# Mutating a minibinder against an acyl carrier protein

The target is an acyl carrier protein from Eubacteriales, a member of the family that carries growing acyl chains during fatty acid synthesis.

Target sequence: MVFEKLREIISENMGIDKEDIKLDTSFEDLGLDSLDLVELVMNVEEAFGIEIAEGEGFKTVKDVVDYIEGLGR

Starting design, a 94-residue minibinder: SLEGRRRIAELIREIKDLQMEVIRLIHESDKKDKGEAQKILEEALDVLDEIADKTDELEKVANAEGDEPARILVSVFRFRRPVLLDSVRKRQAR

Predicted structure:
């Protein structure tokens, strides 16, 4: 649910094949730079209706899923 | 106050919209010839200046209201701005 929605956001906005996006996938391995990560975070904020605090240190897709699930059940 | 809380929400929305506009302008500049791209990048710099001004206003209202979540967002927005600015500057140097 959160993962599936996040995977869709990454695929649509970054042009990455959904099959390459797994929970343990690192953003570095997907080739995302600092601008890409800011853009991704903002797209996630819009899609989930949240504000993400800086300093979370998101390395993998799972880190973002865990963060979102921790905010709202 | 109700008025202060409404202004905080308004400023947060406006800043986020302006940040997305900078990103859109950066992407649009990548699709254009150098001369046209430079014009778009100058527009992005103007939007980045507006973000800074609104973030300063947000800080003032957040402090006046004692709104800690809004104060945290001020620091988030100030952290994002250099990333966006560096991206614009790198493209200007091409």
């Amino acid at each position: 649910m959160v993962f599936e929605k996040l995977r869709e956001i990454i695929s649509e906005n970054m042009g990455i094949d959904k099959e390459d996006i797994k929970l343990d996938t690192s953003f570095e391995d997907l080739g995302l730079d600092s601008l890409d990560l800011v853009e991704l975070v903002m797209n996630v904020e819009e899609a989930f209706g949240i504000e993400i605090a800086e300093g979370e240190g998101f390395k993998t897709v799972k880190d973002v899923v865990d963060y979102i699930e921790g905010l709202g059940r | 106050s109700l008025e202060g809380r409404r202004r905080i929400a308004e400023l947060i929305r406006e800043i986020k919209d302006l940040q997305m506009e900078v990103i859109r302008l950066i992407h649009e500049s990548d699709k254009k010839d150098k001369g046209e791209a430079q014009k778009i990048l100058e527009e992005a710099l103007d939007v980045l200046d507006e973000i800074a001004d609104k973030t300063d206003e947000l800080e003032k209202v957040a402090n006046a209201e004692g709104d800690e979540p809004a104060r945290i967002l001020v620091s988030v927005f100030r952290f994002r701005r250099p990333v966006l600015l560096d991206s614009v500057r790198k493209r200007q140097a091409r």

The target site is a helical stretch, where nonpolar Leu35, Val38 and Met42 lie among Ser34 and acidic Glu39, Glu45 and Glu46, followed by a loop containing Glu51, Ala53 and Glu56. The binder meets it with helices 1 and 3.

All structures and effects described here come from a prediction model, and no binding has been measured. Each trial is compared with the reference, the best design up to that point.

## Trial 1: I26Q, H27F, L84V

In binder helix 1, Ile26 rests against target Leu35, and His27 lies against target Glu39 and hydrogen-bonds to it. Leu84, in binder helix 3, grazes target Leu35 and Val38.

Predicted binding is far weaker, and the starting design remains the reference. The model cannot place the variant reliably, so its contacts are unknown. Losing a hydrogen bond and putting an amide beside a leucine are both plausible costs, but the mutations cannot be separated.

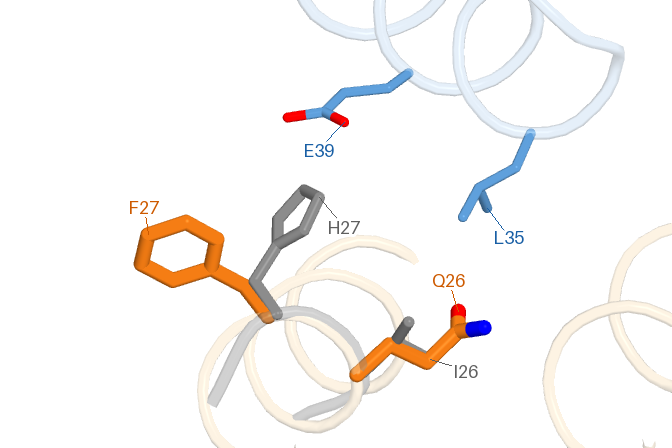
H27F and I26Q superimposed on the reference pose near target Leu35 and Glu39, with old side chains gray, new ones orange and target residues blue. These views use one predicted model apiece and draw its polar contacts as dashes; the text follows the consensus of the predictions, so the two can differ.

## Trial 2: Q19G

Gln19, in binder helix 1, lies against target Met42.

Predicted affinity increases, and Q19G enters the reference. Glycine makes only marginal contact with the methionine, so added packing is not the explanation. Possibly the polar amide is a poor neighbor for this nonpolar side chain, and removing it helps.

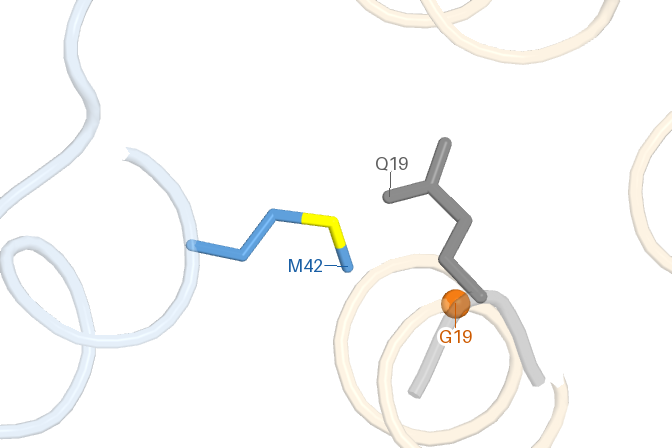
Q19G beside target Met42.

## Trial 3: V76A, F79Y

In binder helix 3, Val76 contacts target Ala53 and Phe79 contacts target Glu56.

The calculation shows no real preference, and neither mutation is kept. Ala76 still reaches target Ala53, Tyr79 has no persistent partner, and binder Leu84 settles against target Val38. These shifts may be minor or may cancel.

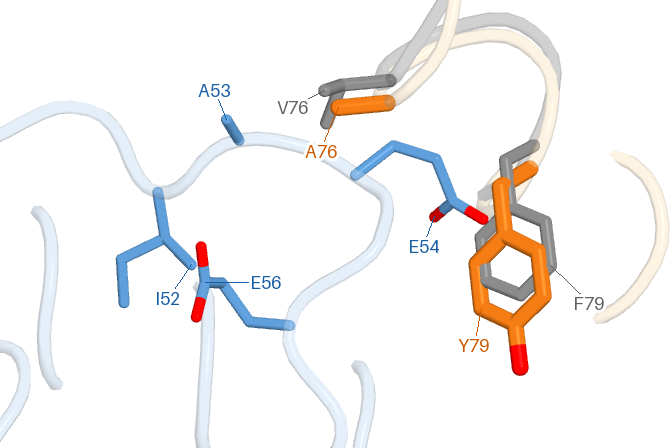
V76A and F79Y with target Ile52, Ala53, Glu54 and Glu56.

## Trial 4: M20R, H27K, F79Y

Binder Met20 sits against target Met42 and His27 hydrogen-bonds to target Glu39, both from helix 1. Binder Phe79 touches target Glu56.

This combination is disfavored by the calculation and is dropped. Arg20 stays against target Met42 and forms a salt bridge with target Glu46, while binder Arg13 loses its own bridge to that glutamate. Lys27 pairs with target Glu39, and Tyr79 loses regular contact. Extra positive charge seems not to help automatically on this acidic surface, perhaps because it displaces existing interactions.

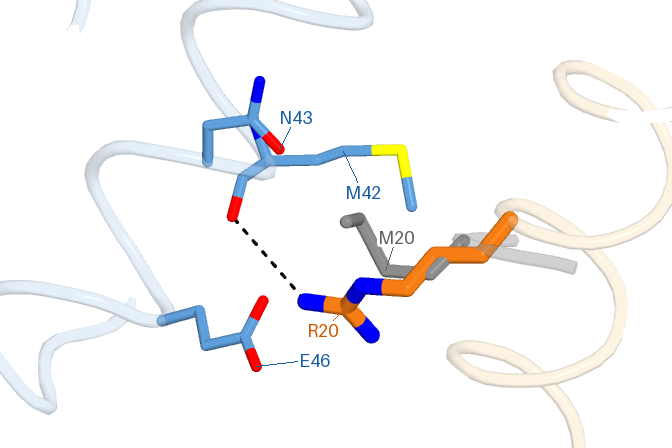
M20R with target Met42, Asn43 and Glu46.

## Trial 5: V76L

Val76, in binder helix 3, meets the target loop at Ala53.

With leucine here, predicted binding is weaker, so valine stays. Leu76 brushes target Glu45, Ile52, Ala53 and Glu54 without seating against any of them. The longer side chain probably fits poorly this close to the loop.

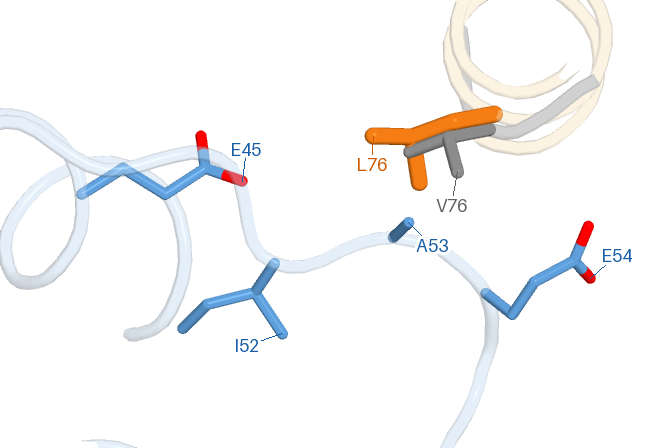
V76L among target Glu45, Ile52, Ala53 and Glu54.

## Trial 6: D33P, V76A, F77Y

Asp33, in a binder loop, and Phe77, in helix 3, have no lasting contact with the target. Binder Val76 touches target Ala53.

The calculation favors this variant, and all three mutations are carried forward. Ala76 keeps its contact, Tyr77 lightly touches target Glu51, and Pro33 stays off the interface. Binder Leu73 gains target Ala53, and binder Leu84 gains target Val38. Helix 3 may sit more snugly, or proline may stiffen the binder loop. V76A brought no gain alongside F79Y, and no single mutation can be credited here.

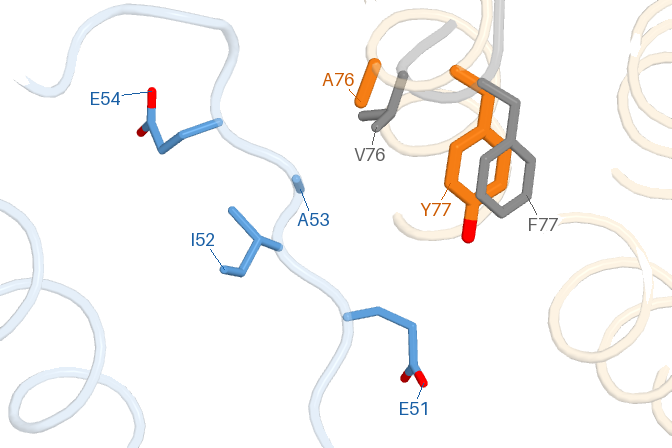
V76A and F77Y beside target Glu51, Ile52, Ala53 and Glu54.

## Trial 7: F79Y

Phe79, in binder helix 3, leans on target Glu56.

Predicted affinity is essentially unchanged, and the reference stands. Tyr79 skims target Gly55 and Glu56, and the salt bridge from binder Arg13 to target Glu46 disappears. Neither the added hydroxyl nor that bridge appears decisive.

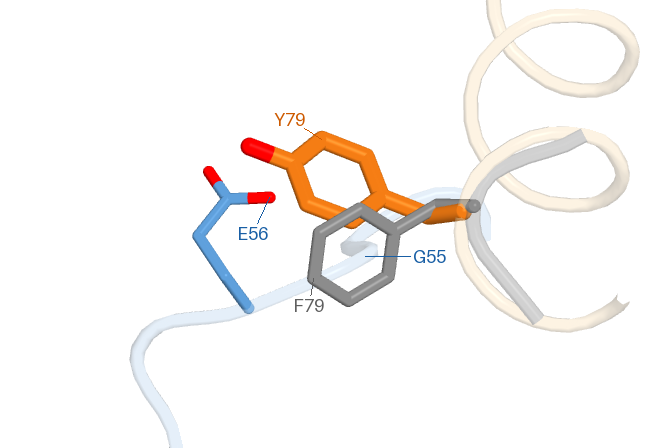
F79Y near target Gly55 and Glu56.

## Trial 8: R13K, F79I

Arg13, in binder helix 1, forms a salt bridge with target Glu46, while binder Phe79 touches target Glu56.

The pair leaves predicted binding about where it was and is not adopted. Neither Lys13 nor Ile79 holds a consistent contact, which suggests that both original interactions contribute little.

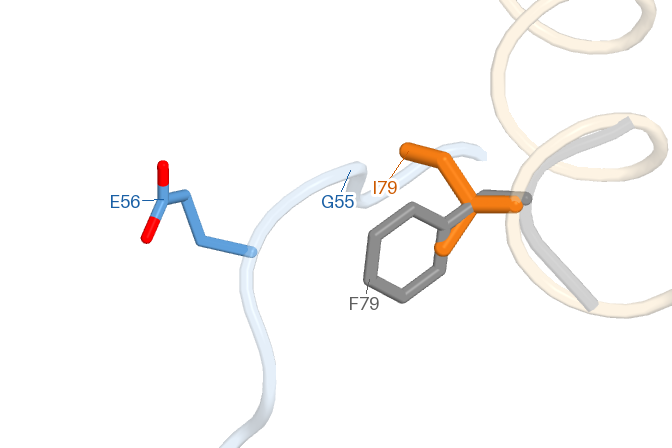
F79I near target Gly55 and Glu56.

## Trial 9: S75P

Ser75 lies in binder helix 3 and does not regularly engage the target.

The calculation is indifferent, and serine stays. Pro75 is likewise out of contact. Proline usually disrupts helices, so this tolerance is surprising, and the contacts do not explain it.

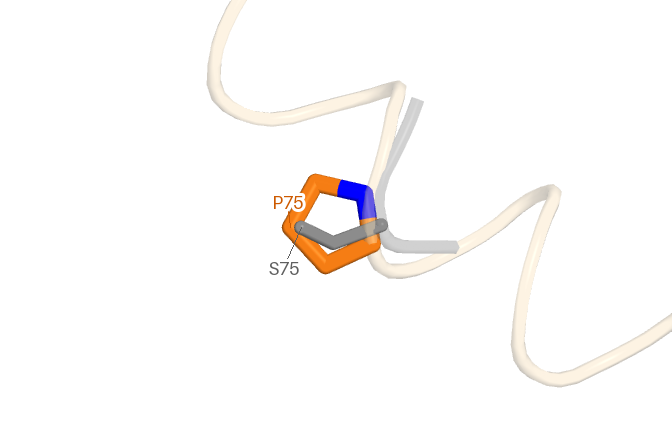
S75P, with no target residue near enough to draw.

## Trial 10: G19L, I72A

Gly19, in binder helix 1, only just reaches target Met42. Ile72, in binder helix 3, rests on target Ala53.

Predicted binding is stronger, and both mutations join the reference. Leu19 now nestles against target Met42, while Ala72 keeps only a faint contact with target Ala53. Binder Lys16 gains contact with target Met42 and a salt bridge to target Glu46, and binder Asp17 no longer sits near that like-charged glutamate. Binder Leu84 and Ser87 loosen from target Val38 and Leu35, respectively.

Leucine plausibly supplies the nonpolar cover for methionine that glycine lacks, without glutamine's polarity. I72A may share the credit.

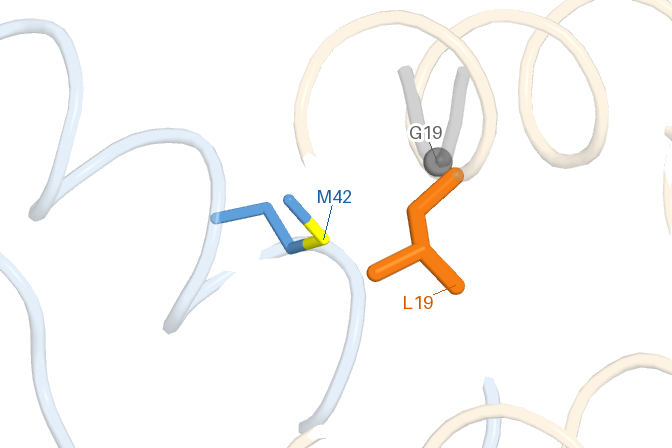
G19L beside target Met42.

## Trial 11: L84F

Leu84, in binder helix 3, makes glancing contact with target Leu35 and Val38.

Predicted affinity decreases, and leucine is retained. Phe84 presses against target Leu35, Val38 and Met42, and binder Val83 and Ser87 also reach target Leu35. In helix 1, however, Lys16 loses target Met42 and His27 loses its packing against target Glu39. The ring may improve local packing at the price of wedging helix 1 away.

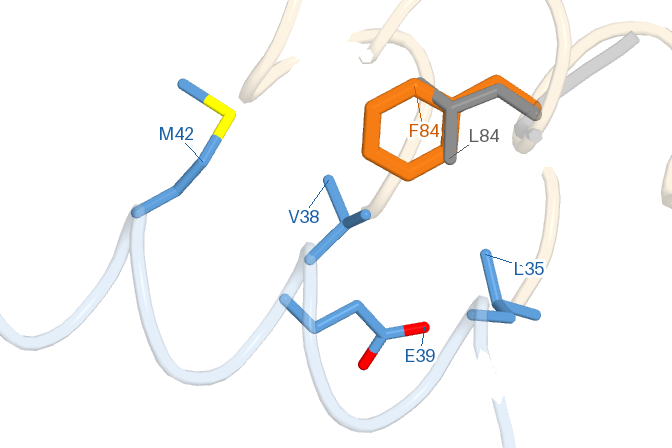
L84F with target Leu35, Val38, Glu39 and Met42.

## Trial 12: F79Y

In the current reference, binder Phe79 still lies against target Glu56.

No appreciable change in predicted binding follows, so phenylalanine stays. Tyr79 makes the same contact, and its hydroxyl apparently adds nothing useful.

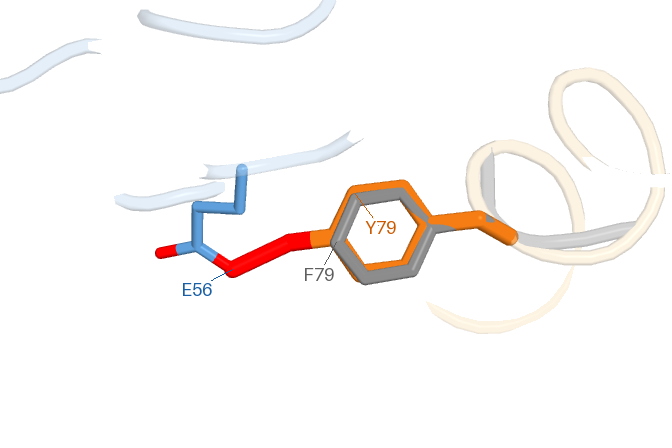
F79Y beside target Glu56.

## Trial 13: I23A, R80K, V83L

Ile23, in binder helix 1, contacts target Glu39. In helix 3, Arg80 lies along target Val38, forms a salt bridge with target Glu45 and hydrogen-bonds to the backbone of target Ile52. Binder Val83 rests on target Ser34 and Val38.

The variant is strongly disfavored by the calculation and is discarded. The binder shifts position. Ala23 still touches target Glu39. Lys80 contacts target Val38 and Met42 and keeps the salt bridge, but not the backbone hydrogen bond. Leu83 trades target Ser34 for Leu37.

Elsewhere, binder His27, Leu84 and Asp86 gain contacts with target Leu35, Val38 and Ser34, respectively, while binder Ile12, Arg13 and Lys16 lose target Glu51, Glu46 and Met42. Arginine's branched tip may hold the target's helix and loop together in a way lysine cannot, though either size change could also cause the shift.

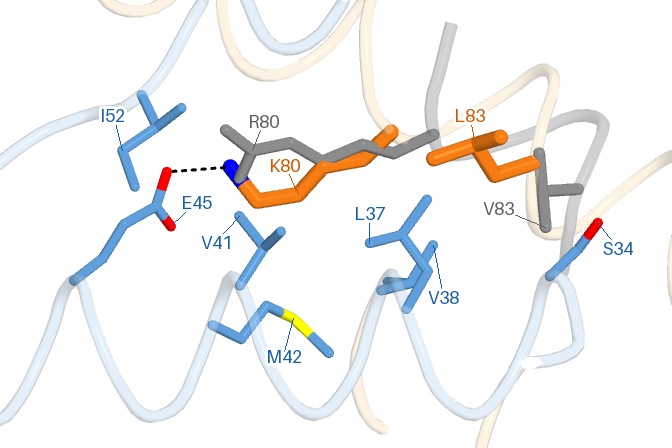
R80K and V83L with target Ser34, Leu37, Val38, Val41, Met42, Glu45 and Ile52.

## Trial 14: I12L, R13F, V83I

In binder helix 1, Ile12 touches target Glu51 and Arg13 pairs with target Glu46. Val83, in helix 3, contacts target Ser34 and Val38.

Binding is predicted to be weaker, and the reference is unchanged. Ile83 preserves valine's contacts, but Leu12 and Phe13 disengage. Binder Lys16 also loses target Met42, its bridge to Glu46 and a hydrogen bond to the Ile50 backbone. Since losing the Arg13 bridge was tolerated earlier, the wider disruption around Lys16 is the likelier cost, though its cause is not isolated.

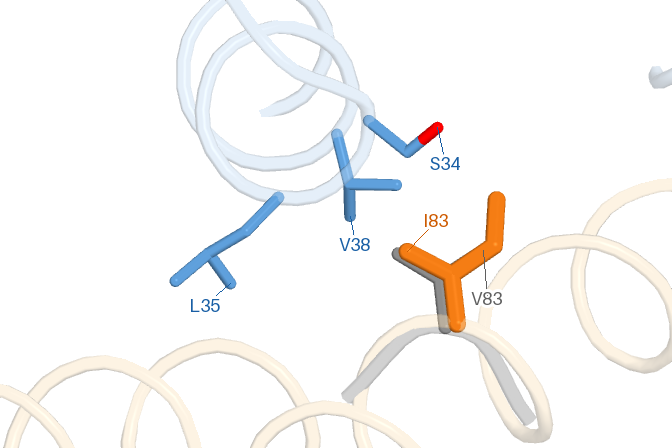
V83I with target Ser34, Leu35 and Val38.

## Trial 15: D46G

Binder Asp46 sits in helix 2, with no sustained target contact.

Predicted affinity holds roughly level, and the mutation is not kept. Gly46 is also off the interface, which probably explains the indifference. Binder Phe79 picks up target Gly55 without evident benefit.

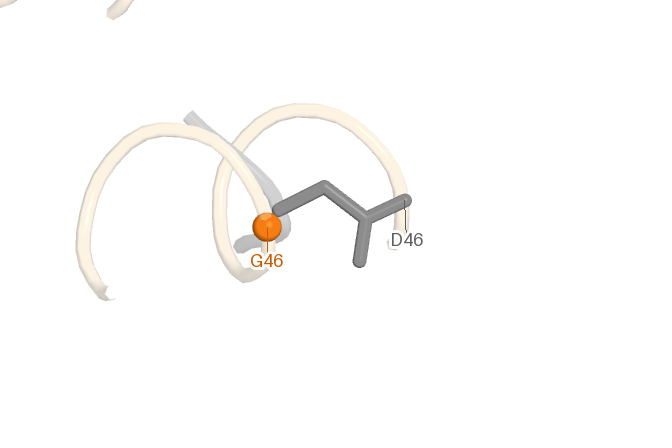
D46G, with no target residue close enough to show.

## Trial 16: M20R, F79Y

Binder Met20 lies against target Met42, and binder Phe79 against target Glu56.

The calculation disfavors the pair, and neither is adopted. Tyr79 contacts target Gly55 and Glu56. Arg20 leaves target Met42 and bridges to target Glu46, which binder Arg13 again loses. Binder Lys16 no longer lies against target Met42 or Glu45. F79Y alone is neutral on this reference, so M20R is the likely cause, apparently unsettling its neighbors for a redundant salt bridge.

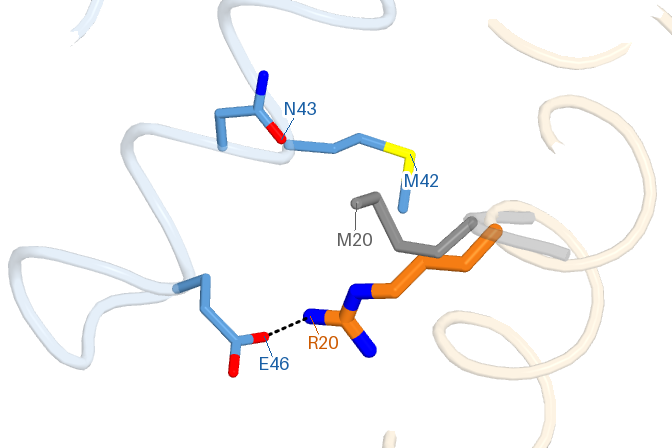
M20R with target Met42, Asn43 and Glu46.

## The final design

The best design comes from trial 10 and carries Q19L, D33P, I72A, V76A and F77Y relative to the start. Its predicted binding is far stronger than the starting design's, and its interface is modelled with confidence.

Final sequence: SLEGRRRIAELIREIKDLLMEVIRLIHESDKKPKGEAQKILEEALDVLDEIADKTDELEKVANAEGDEPARALVSAYRFRRPVLLDSVRKRQAR

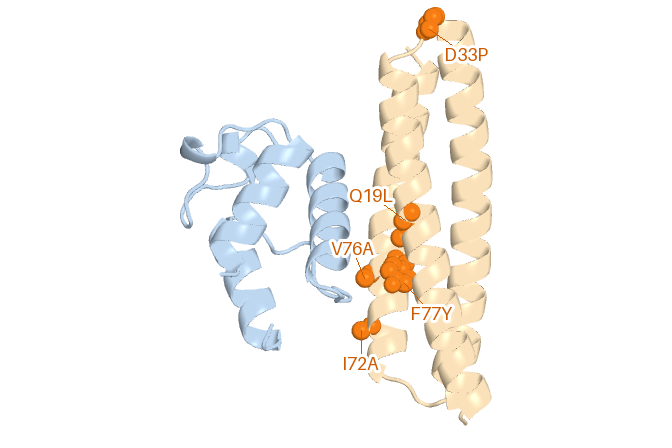
The final complex, with the target pale blue, the binder pale orange and side chains that differ from the start as orange spheres.

## What this target wants from a binder

The predictions favor nonpolar cover for target Met42, supplied by binder Leu19 and Met20, with well-placed basic residues nearby. Binder Lys16 reaches target Glu46, Glu51 and the Ile50 backbone, while Arg80 reaches target Glu45 and the Ile52 backbone. Binder Ile12, Ile23, Ile26, His27 and Val83 complete the modelled interface. Variants that change them or Arg80 fare worse, although each was changed only in combination.

Against target Ala53, the calculation prefers a small side chain, alanine or valine, at binder position 76. Position 79 is permissive, and the Arg13 salt bridge appears dispensable. The predictions argue against glutamine at binder position 19, arginine at 20, leucine at 76 and phenylalanine at 84. A new contact or salt bridge tends to be disfavored when it disturbs the arrangement around binder Lys16 and target Met42.